Antibody Fv variants against TFB5

The target is general transcription and DNA repair factor IIH subunit TFB5, from Mortierellaceae.

Target sequence: MVKAVKGVVIKCDTSVKEIILGLNQHGNFILEDLDETHVFVDASCVEQLRVDIDQILNENTYNVEEANK

Starting Fv: VH: QVQLQQSGPRLVRPSQTLSLTCAISGDSLSNPKAAWSWIRQSPSRGLEWLGRTLYISKFRNDYAVSVKSRITVNPDTSRNQFTLQLNSVTPEDTALYYCARTGGPGSGRSLYFDYWGQGTLVTVSS VL: QSALTQPASVSGSPGQSITISCTGTSSNVGRKDYVSWYQQHPDKAPKVLLYEVSKRPSGVSSRFSGSKSGNTASLTISGLQAEDQADYHCSSLTSSRRWVFGGGTKLTVL

Modelled complex:
């Protein structure tokens, strides 16, 4: 039986990808790690994830680019 | 092999600050694959997660909504310990307090509470 | 009130199967695979039985199984034994990376 999973693909550079992987160790929101610049995440976590990424990047002066699919 | 040892006073007066310490051995407080929580238990509310600290390039805290205005969790890497501070306590804060680590099998994802401190019964009473 | 709803008590006889429910919302239990279960004997800290709904850590008996439908997760204990008499707690990791617990269920083995 196939179960539908609602998720969002995030496109990001590799440094943002490492931030996302670090956050996932505590949030368990990654549904599938697609490649070096793409990750499929639980749709319900996207807003919190965006806030977290923005916060970390503002500390390092990078901007987070959020991709919806 | 990971051990969490709790300490702190067991009686606190209303309106004061409850303060507990959890000392870690067998792991590092700055282990990026772990998270460090305070959880309390009472007959009326059962287990209640209060908050945690975790390390992603620096320590970051998350708190339960119910206590967010009163709680602080302080990491201390020099002593490999973390503290709970809960301000303005009332008798409803009387509970058995635990510290706990979140981890998991394999590469250490934070999937469940795998190590717990021994528990500290804190009574809030005048 | 607890964030997750569990029955206050359940009971069963040795050899029977029992099921404990844990009901939450779409932001916690209703998320994919973010439920864990803990067993707690008197005067002891909780011990994990299941994580990610149905996965058993090393050393946990296969008599403990888990499932989820919608916003309700279930713990099933088959072949009930006297040592299974304990409190059982469900928990969930929410979409905001916070943990929530159920109110706990006291299992009595008759």
């Amino acid at each position: 039986m196939v179960k539908a999973v609602k998720g969002v693909v995030i496109k990001c550079d590799t440094s943002v990808k490492e931030i996302i992987l670090g956050l996932n160790q505590h949030g368990n929101f990654i549904l599938e790690d697609l490649d070096e610049t793409h990750v499929f995440v639980d749709a319900s976590c996207v807003e919190q994830l965006r806030v977290d990424i923005d916060q970390i990047l503002n500390e390092n002066t990078y901007n987070v680019e959020e991709a919806n699919k | 092999q990971v051990q969490l040892q709790q300490s702190g006073p067991r009686l606190v007066r209303p309106s004061q600050t409850l303060s507990l310490t959890c000392a870690i051995s067998g792991d590092s407080l700055s282990n990026p694959k772990a998270a460090w929580s305070w959880i309390r238990q009472s007959p009326s509310r059962g287990l209640e997660w209060l908050g945690r600290t975790l390390y992603i390039s620096k320590f970051r805290n998350d708190y339960a909504v119910s206590v967010k205005s009163r709680i602080t969790v302080n990491p201390d890497t020099s002593r490999n310990q973390f503290t709970l501070q809960l301000n303005s306590v009332t008798p409803e804060d009387t509970a058995l307090y635990y510290c706990a680590r979140t981890g998991g099998p394999g590469s250490g994802r934070s999937l469940y509470f795998d190590y717990w401190g021994q528990g500290t019964l804190v009574t809030v009473s005048s | 009130q607890s964030a997750l709803t569990q029955p206050a008590s359940v009971s069963g006889s040795p050899g029977q199967s029992i099921t404990i429910s844990c009901t939450g919302t779409s932001s916690n239990v209703g998320r994919k695979d973010y439920v864990s279960w803990y067993q707690q004997h008197p005067d002891k800290a909780p011990k994990v039985l299941l994580y990610e709904v149905s996965k058993r850590p090393s050393g946990v008996s296969s008599r403990f199984s888990g499932s989820k439908s919608g916003n309700t997760a279930s713990l099933t204990i088959s072949g009930l034994q006297a040592e299974d008499q304990a409190d059982y707690h469900c928990s969930s990791l929410t979409s905001s990376r916070r943990w929530v617990f159920g109110g706990g269920t006291k299992l009595t083995v008759l």

All structures, and every verdict on whether a mutation strengthens, weakens or preserves binding, come from computation rather than measurement.

Trial 1 puts valine in place of L:Arg31 and asparagine in place of L:Glu52, and the pair ranks worse than the starting design. (H: and L: mark the heavy and light chains, each numbered sequentially; unprefixed residues are the target's.) L:Arg31 forms a salt bridge with Asp42, while L:Glu52 only grazes Asn28. Valine cannot keep that bridge, but the variant has no reliable modelled placement, so the cause is uncertain.

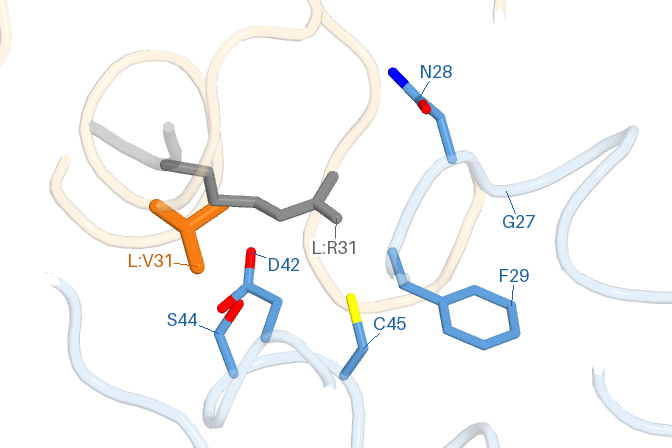
Valine in place of L:Arg31, overlaid on the earlier pose near Asp42 and Cys45, with the old side chain gray, the new one orange and target residues blue. Throughout, dashed lines are the polar contacts of just the one model drawn; the text follows the consensus of the predictions, so the two can differ.

Trial 2, tyrosine in place of H:Pro32, is predicted to be harmful. The proline hydrogen-bonds to His26 through its backbone, which tyrosine could in principle also do. Added bulk or an altered loop shape may be responsible, but the modelled complex is too uncertain to tell.

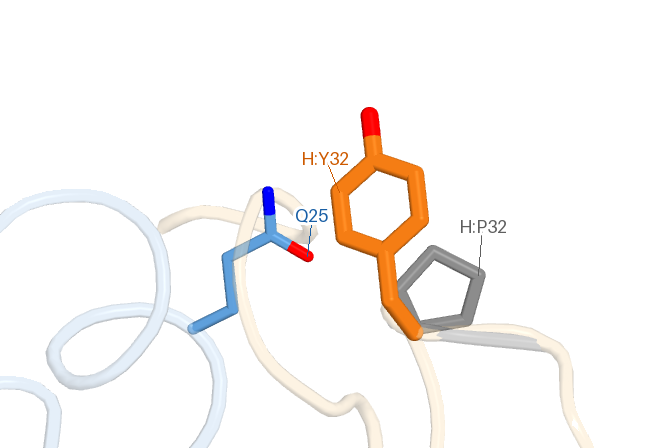
Tyrosine in place of H:Pro32, overlaid on the earlier pose beside Gln25.

Trial 3 places asparagine in place of L:Tyr34, ranks far better and becomes the incumbent. The tyrosine, in CDR-L1, lies against the target's loop residue Asn28 and hydrogen-bonds to its backbone. Asparagine also touches and hydrogen-bonds to Asn28, and its neighbours join in: L:Lys32 now bonds to and rests against Asn28, and L:Arg31 bonds to the Gly27 backbone. The shorter side chain probably lets the whole loop settle closer.

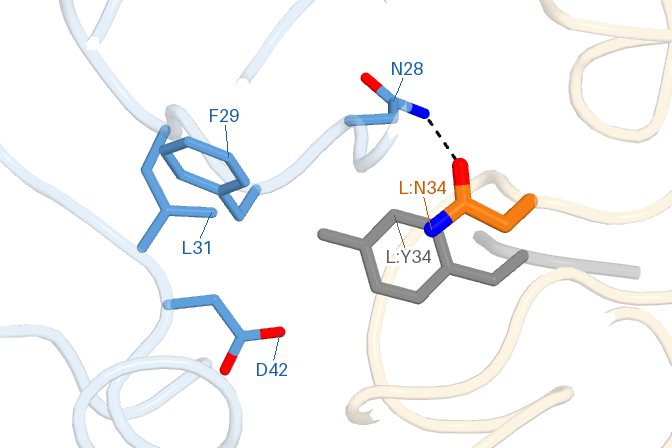
Asparagine in place of L:Tyr34, with Asn28, Phe29, Leu31 and Asp42.

Trial 4 combines serine in place of H:Pro32 with threonine in place of L:Arg31, and ranks worse than the incumbent. Serine keeps the backbone bond to His26. Threonine touches Val5 but gives up the arginine's bridge to Asp42 and its bonds to the Gly27 and Asn28 backbone. The Fv shifts, and CDR-H3 trades its hydrogen bonds to Gln25, His26 and Asn28 for other contacts with Gln25 and His26. Neither mutation can be blamed alone.

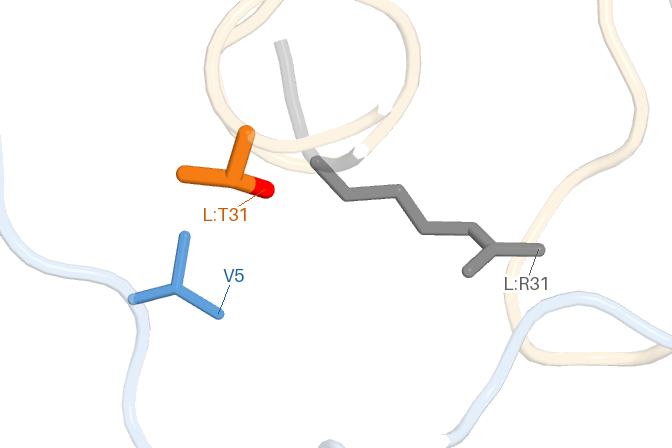
Threonine in place of L:Arg31 near Val5, with the old binder overlaid on the new pose.

In trial 5, arginine in place of H:Leu54 is predicted to be very harmful. This CDR-H2 leucine rests against His26, and the variant cannot be placed with confidence. A long, charged side chain is plausibly a poor substitute for a compact nonpolar one against the histidine ring.

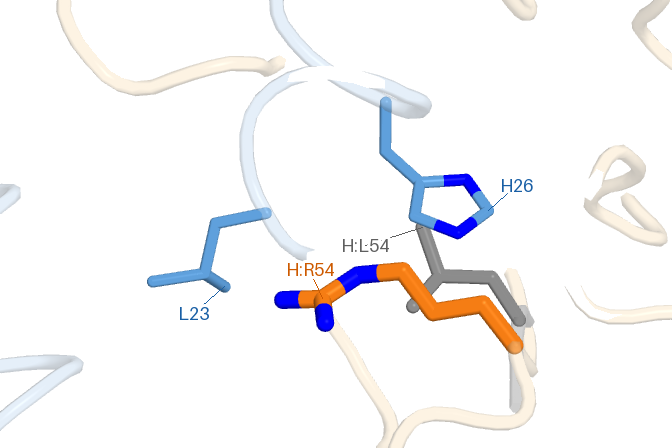
Arginine in place of H:Leu54, with Leu23 and His26.

With tyrosine in place of H:Lys58, trial 6 ranks far worse. The lysine, also in CDR-H2, forms a salt bridge with Glu59 on a target helix. No dependable binding arrangement emerges with the neutral ring, which suggests that the charge pair helps anchor the heavy chain.

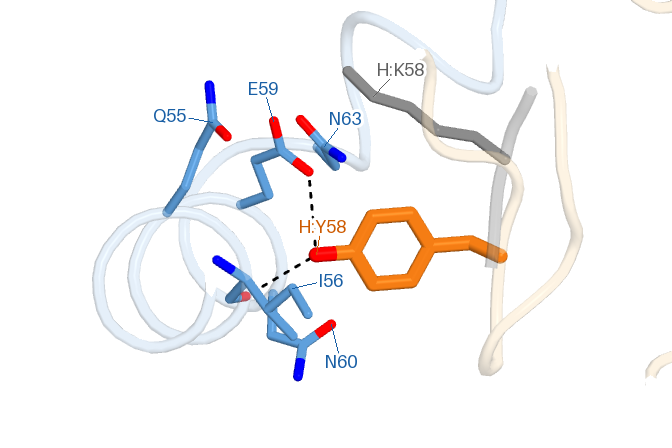
Tyrosine in place of H:Lys58, with Gln55, Ile56, Glu59 and Asn60.

Trial 7, phenylalanine in place of L:Arg31, is predicted to be helpful and is carried forward. The arginine's polar links to Gly27, Asn28 and Asp42 give way to a ring lying against Cys45. Elsewhere, H:Ile56 moves from His26 to Ile19 and Gly22, and H:Leu111 meets His26, although H:Arg60 leaves target Ile56 and H:Arg109 loses its bond to Asn28. The salt bridge is thus replaceable, perhaps because a broad ring covers more surface than valine or threonine can.

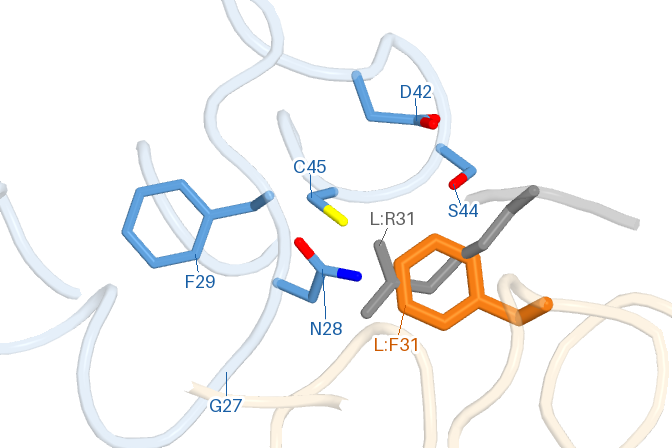
Phenylalanine in place of L:Arg31, with Gly27, Asn28, Asp42 and Cys45.

Trial 8 pairs threonine in place of H:Leu54 with tryptophan in place of H:Phe59, and the result ranks far worse. Threonine still touches His26, and neither aromatic residue at H:59 holds a steady contact. H:Lys58 loses its close fit against Glu59, while contacts appear elsewhere, including H:Ala35 with His26. These changes do not readily explain so large a drop or separate the two mutations.

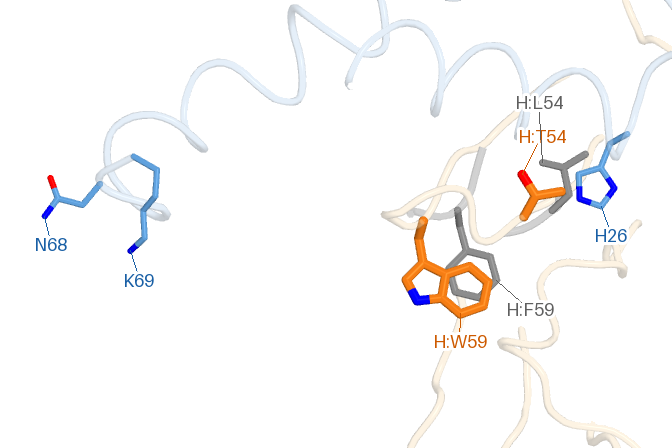
Threonine in place of H:Leu54 and tryptophan in place of H:Phe59, with His26, Asn68 and Lys69.

Glycine in place of L:Ser96, in trial 9, is predicted to be harmless but no improvement, so the incumbent stays. The CDR-L3 serine sits against Gln48, which glycine hardly reaches. That contact appears to contribute little.

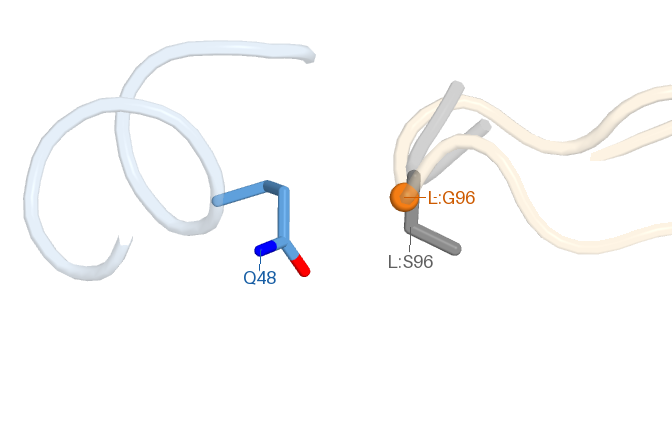
Glycine in place of L:Ser96, beside Gln48.

Trial 10 brings isoleucine in place of H:Leu111 and glutamate in place of L:Arg97, and ranks far worse. Isoleucine loses the leucine's contact with His26. The arginine lies along Leu23, Gly27 and Phe29 and forms a salt bridge with Asp52, whereas glutamate sets a negative charge beside that aspartate. H:Arg60 also switches its bridge from Glu59 to Asp52. Charge reversal is a likely contributor, though it is not tested alone.

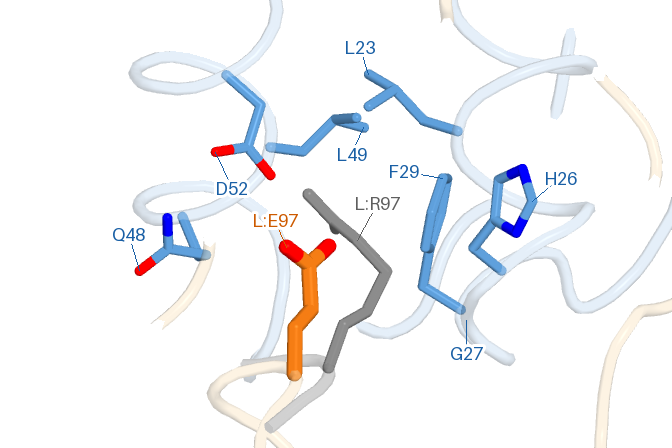
Glutamate in place of L:Arg97, with Leu23, Gly27, Phe29 and Asp52.

Trial 11 has aspartate in place of H:Ser57 and glycine in place of H:Ser110; it ranks better, and both mutations enter the incumbent. Aspartate makes fuller contact with Ile19 than serine does, despite sitting near the like-charged Glu59. Position H:110 has no steady contact in either design. H:Lys58 fits less closely against Glu59, and L:Lys32 loses a salt bridge to Asp42. The contacts give no clear account of the gain, which could come from either mutation.

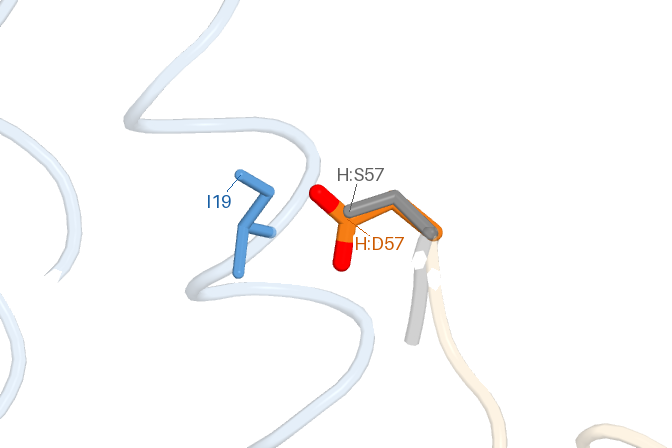
Aspartate in place of H:Ser57, beside Ile19.

In trial 12, methionine in place of H:Asp57 is predicted to be very harmful. Methionine keeps the Ile19 contact and removes the like-charge pairing. However, H:Ile56 leaves Ile19, and CDR-L3 loses contacts with Ser44 and Gln48, even as L:Asn34 regains its hold on Asn28. The longer side chain may displace its neighbour and unsettle the wider fit. An apparently unfavourable charge is not always worth removing.

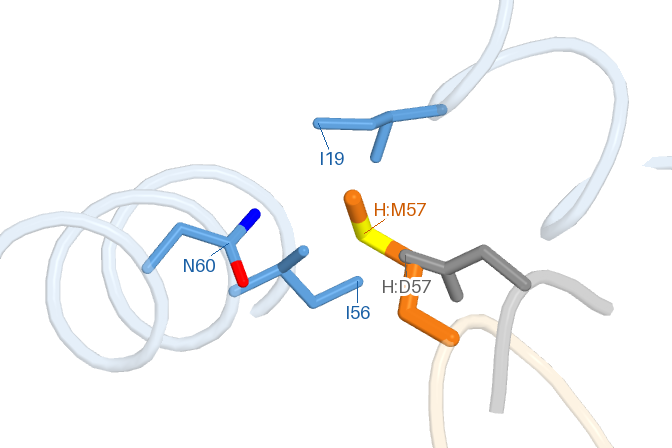
Methionine in place of H:Asp57, with target Ile19, Ile56 and Asn60.

Trial 13, with tryptophan in place of L:Lys32 and histidine in place of L:Asn34, ranks far worse. In the incumbent, the lysine hydrogen-bonds to the Asn28 backbone and leans on Asp42, while the asparagine now only brushes Asn28. The new rings may crowd this loop, but there is no trustworthy model of the complex to show which matters.

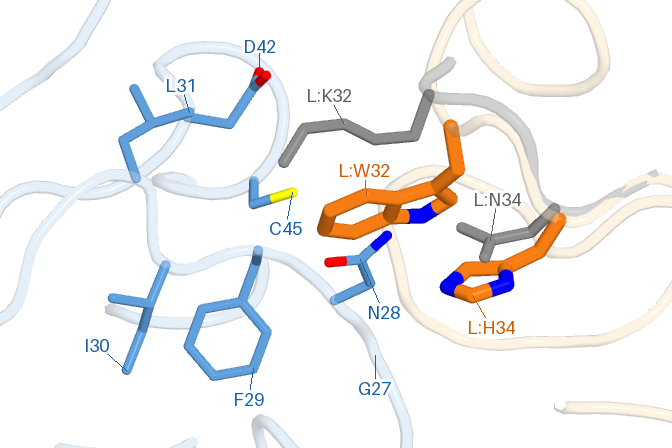
Tryptophan in place of L:Lys32 and histidine in place of L:Asn34, overlaid on the earlier pose near Asn28 and Asp42.

Asparagine in place of H:Pro32 and leucine in place of L:Ser96 make up trial 14, which ranks worse. The backbone bond to His26 survives. Leucine only skims Ser44 and Gln48, while L:Ser95 loses Ser44 and L:Arg98 loses its hydrogen bond to Gln48. Bulk in CDR-L3, loss of the proline, or both could be responsible.

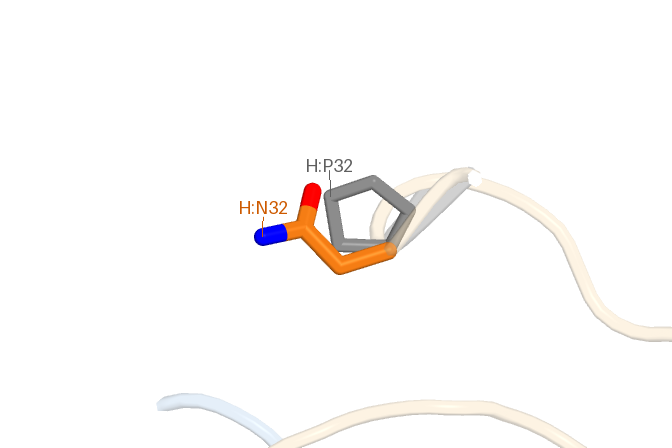
Asparagine in place of H:Pro32, with no target residue near enough to be drawn.

Trial 15, histidine in place of H:Ala34, is predicted to be neutral, and the incumbent stands. Either residue makes only glancing contact with His26, consistent with a peripheral position.

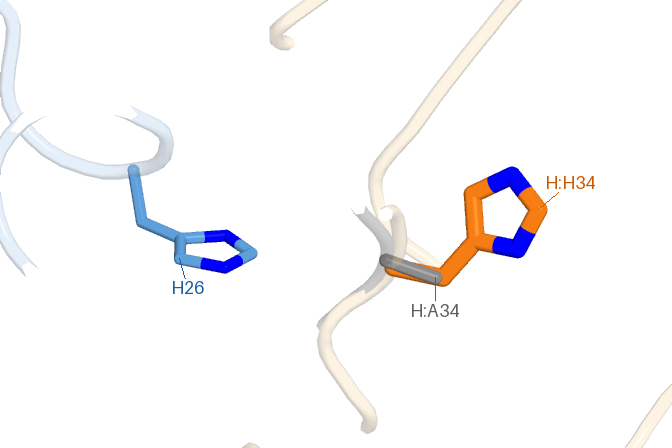
Histidine in place of H:Ala34, beside His26.

The best design is that of trial 11, carrying L:Asn34, L:Phe31, H:Asp57 and H:Gly110. It ranks far better than the start, and its interface is predicted with confidence.

Final Fv: VH: QVQLQQSGPRLVRPSQTLSLTCAISGDSLSNPKAAWSWIRQSPSRGLEWLGRTLYIDKFRNDYAVSVKSRITVNPDTSRNQFTLQLNSVTPEDTALYYCARTGGPGSGRGLYFDYWGQGTLVTVSS VL: QSALTQPASVSGSPGQSITISCTGTSSNVGFKDNVSWYQQHPDKAPKVLLYEVSKRPSGVSSRFSGSKSGNTASLTISGLQAEDQADYHCSSLTSSRRWVFGGGTKLTVL

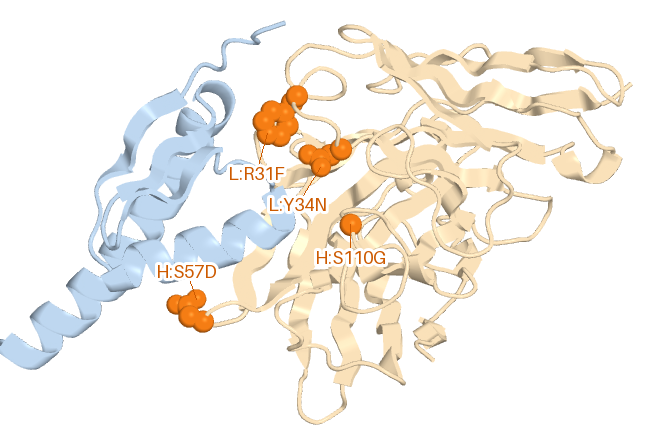
The whole final complex, with the target pale blue, the binder pale orange and side chains that differ from the start as orange spheres.

The predictions favor nonpolar cover for the target's helical stretch from Ile19 to Gly27, supplied by H:Leu54, H:Ile56, H:Leu111 and L:Leu93. They also favor positive charges facing its acidic helical residues: H:Lys58 and H:Arg60 at Glu59, and L:Arg97 at Asp52. In CDR-L1 they prefer a small polar residue at L:34 near Asn28 and an aromatic ring at L:31 against Asp42 and Cys45, with L:Lys32 retained. At H:57, short aspartate does much better than methionine.

The changes to avoid are arginine at H:54, tyrosine at H:58 and, on the weaker evidence of paired mutations, an acid at L:97 or rings at L:32 and L:34 together. Every variant lacking H:Pro32 ranks worse, so the proline is best kept, whereas glycine at L:96 and histidine at H:34 are tolerated without predicted benefit.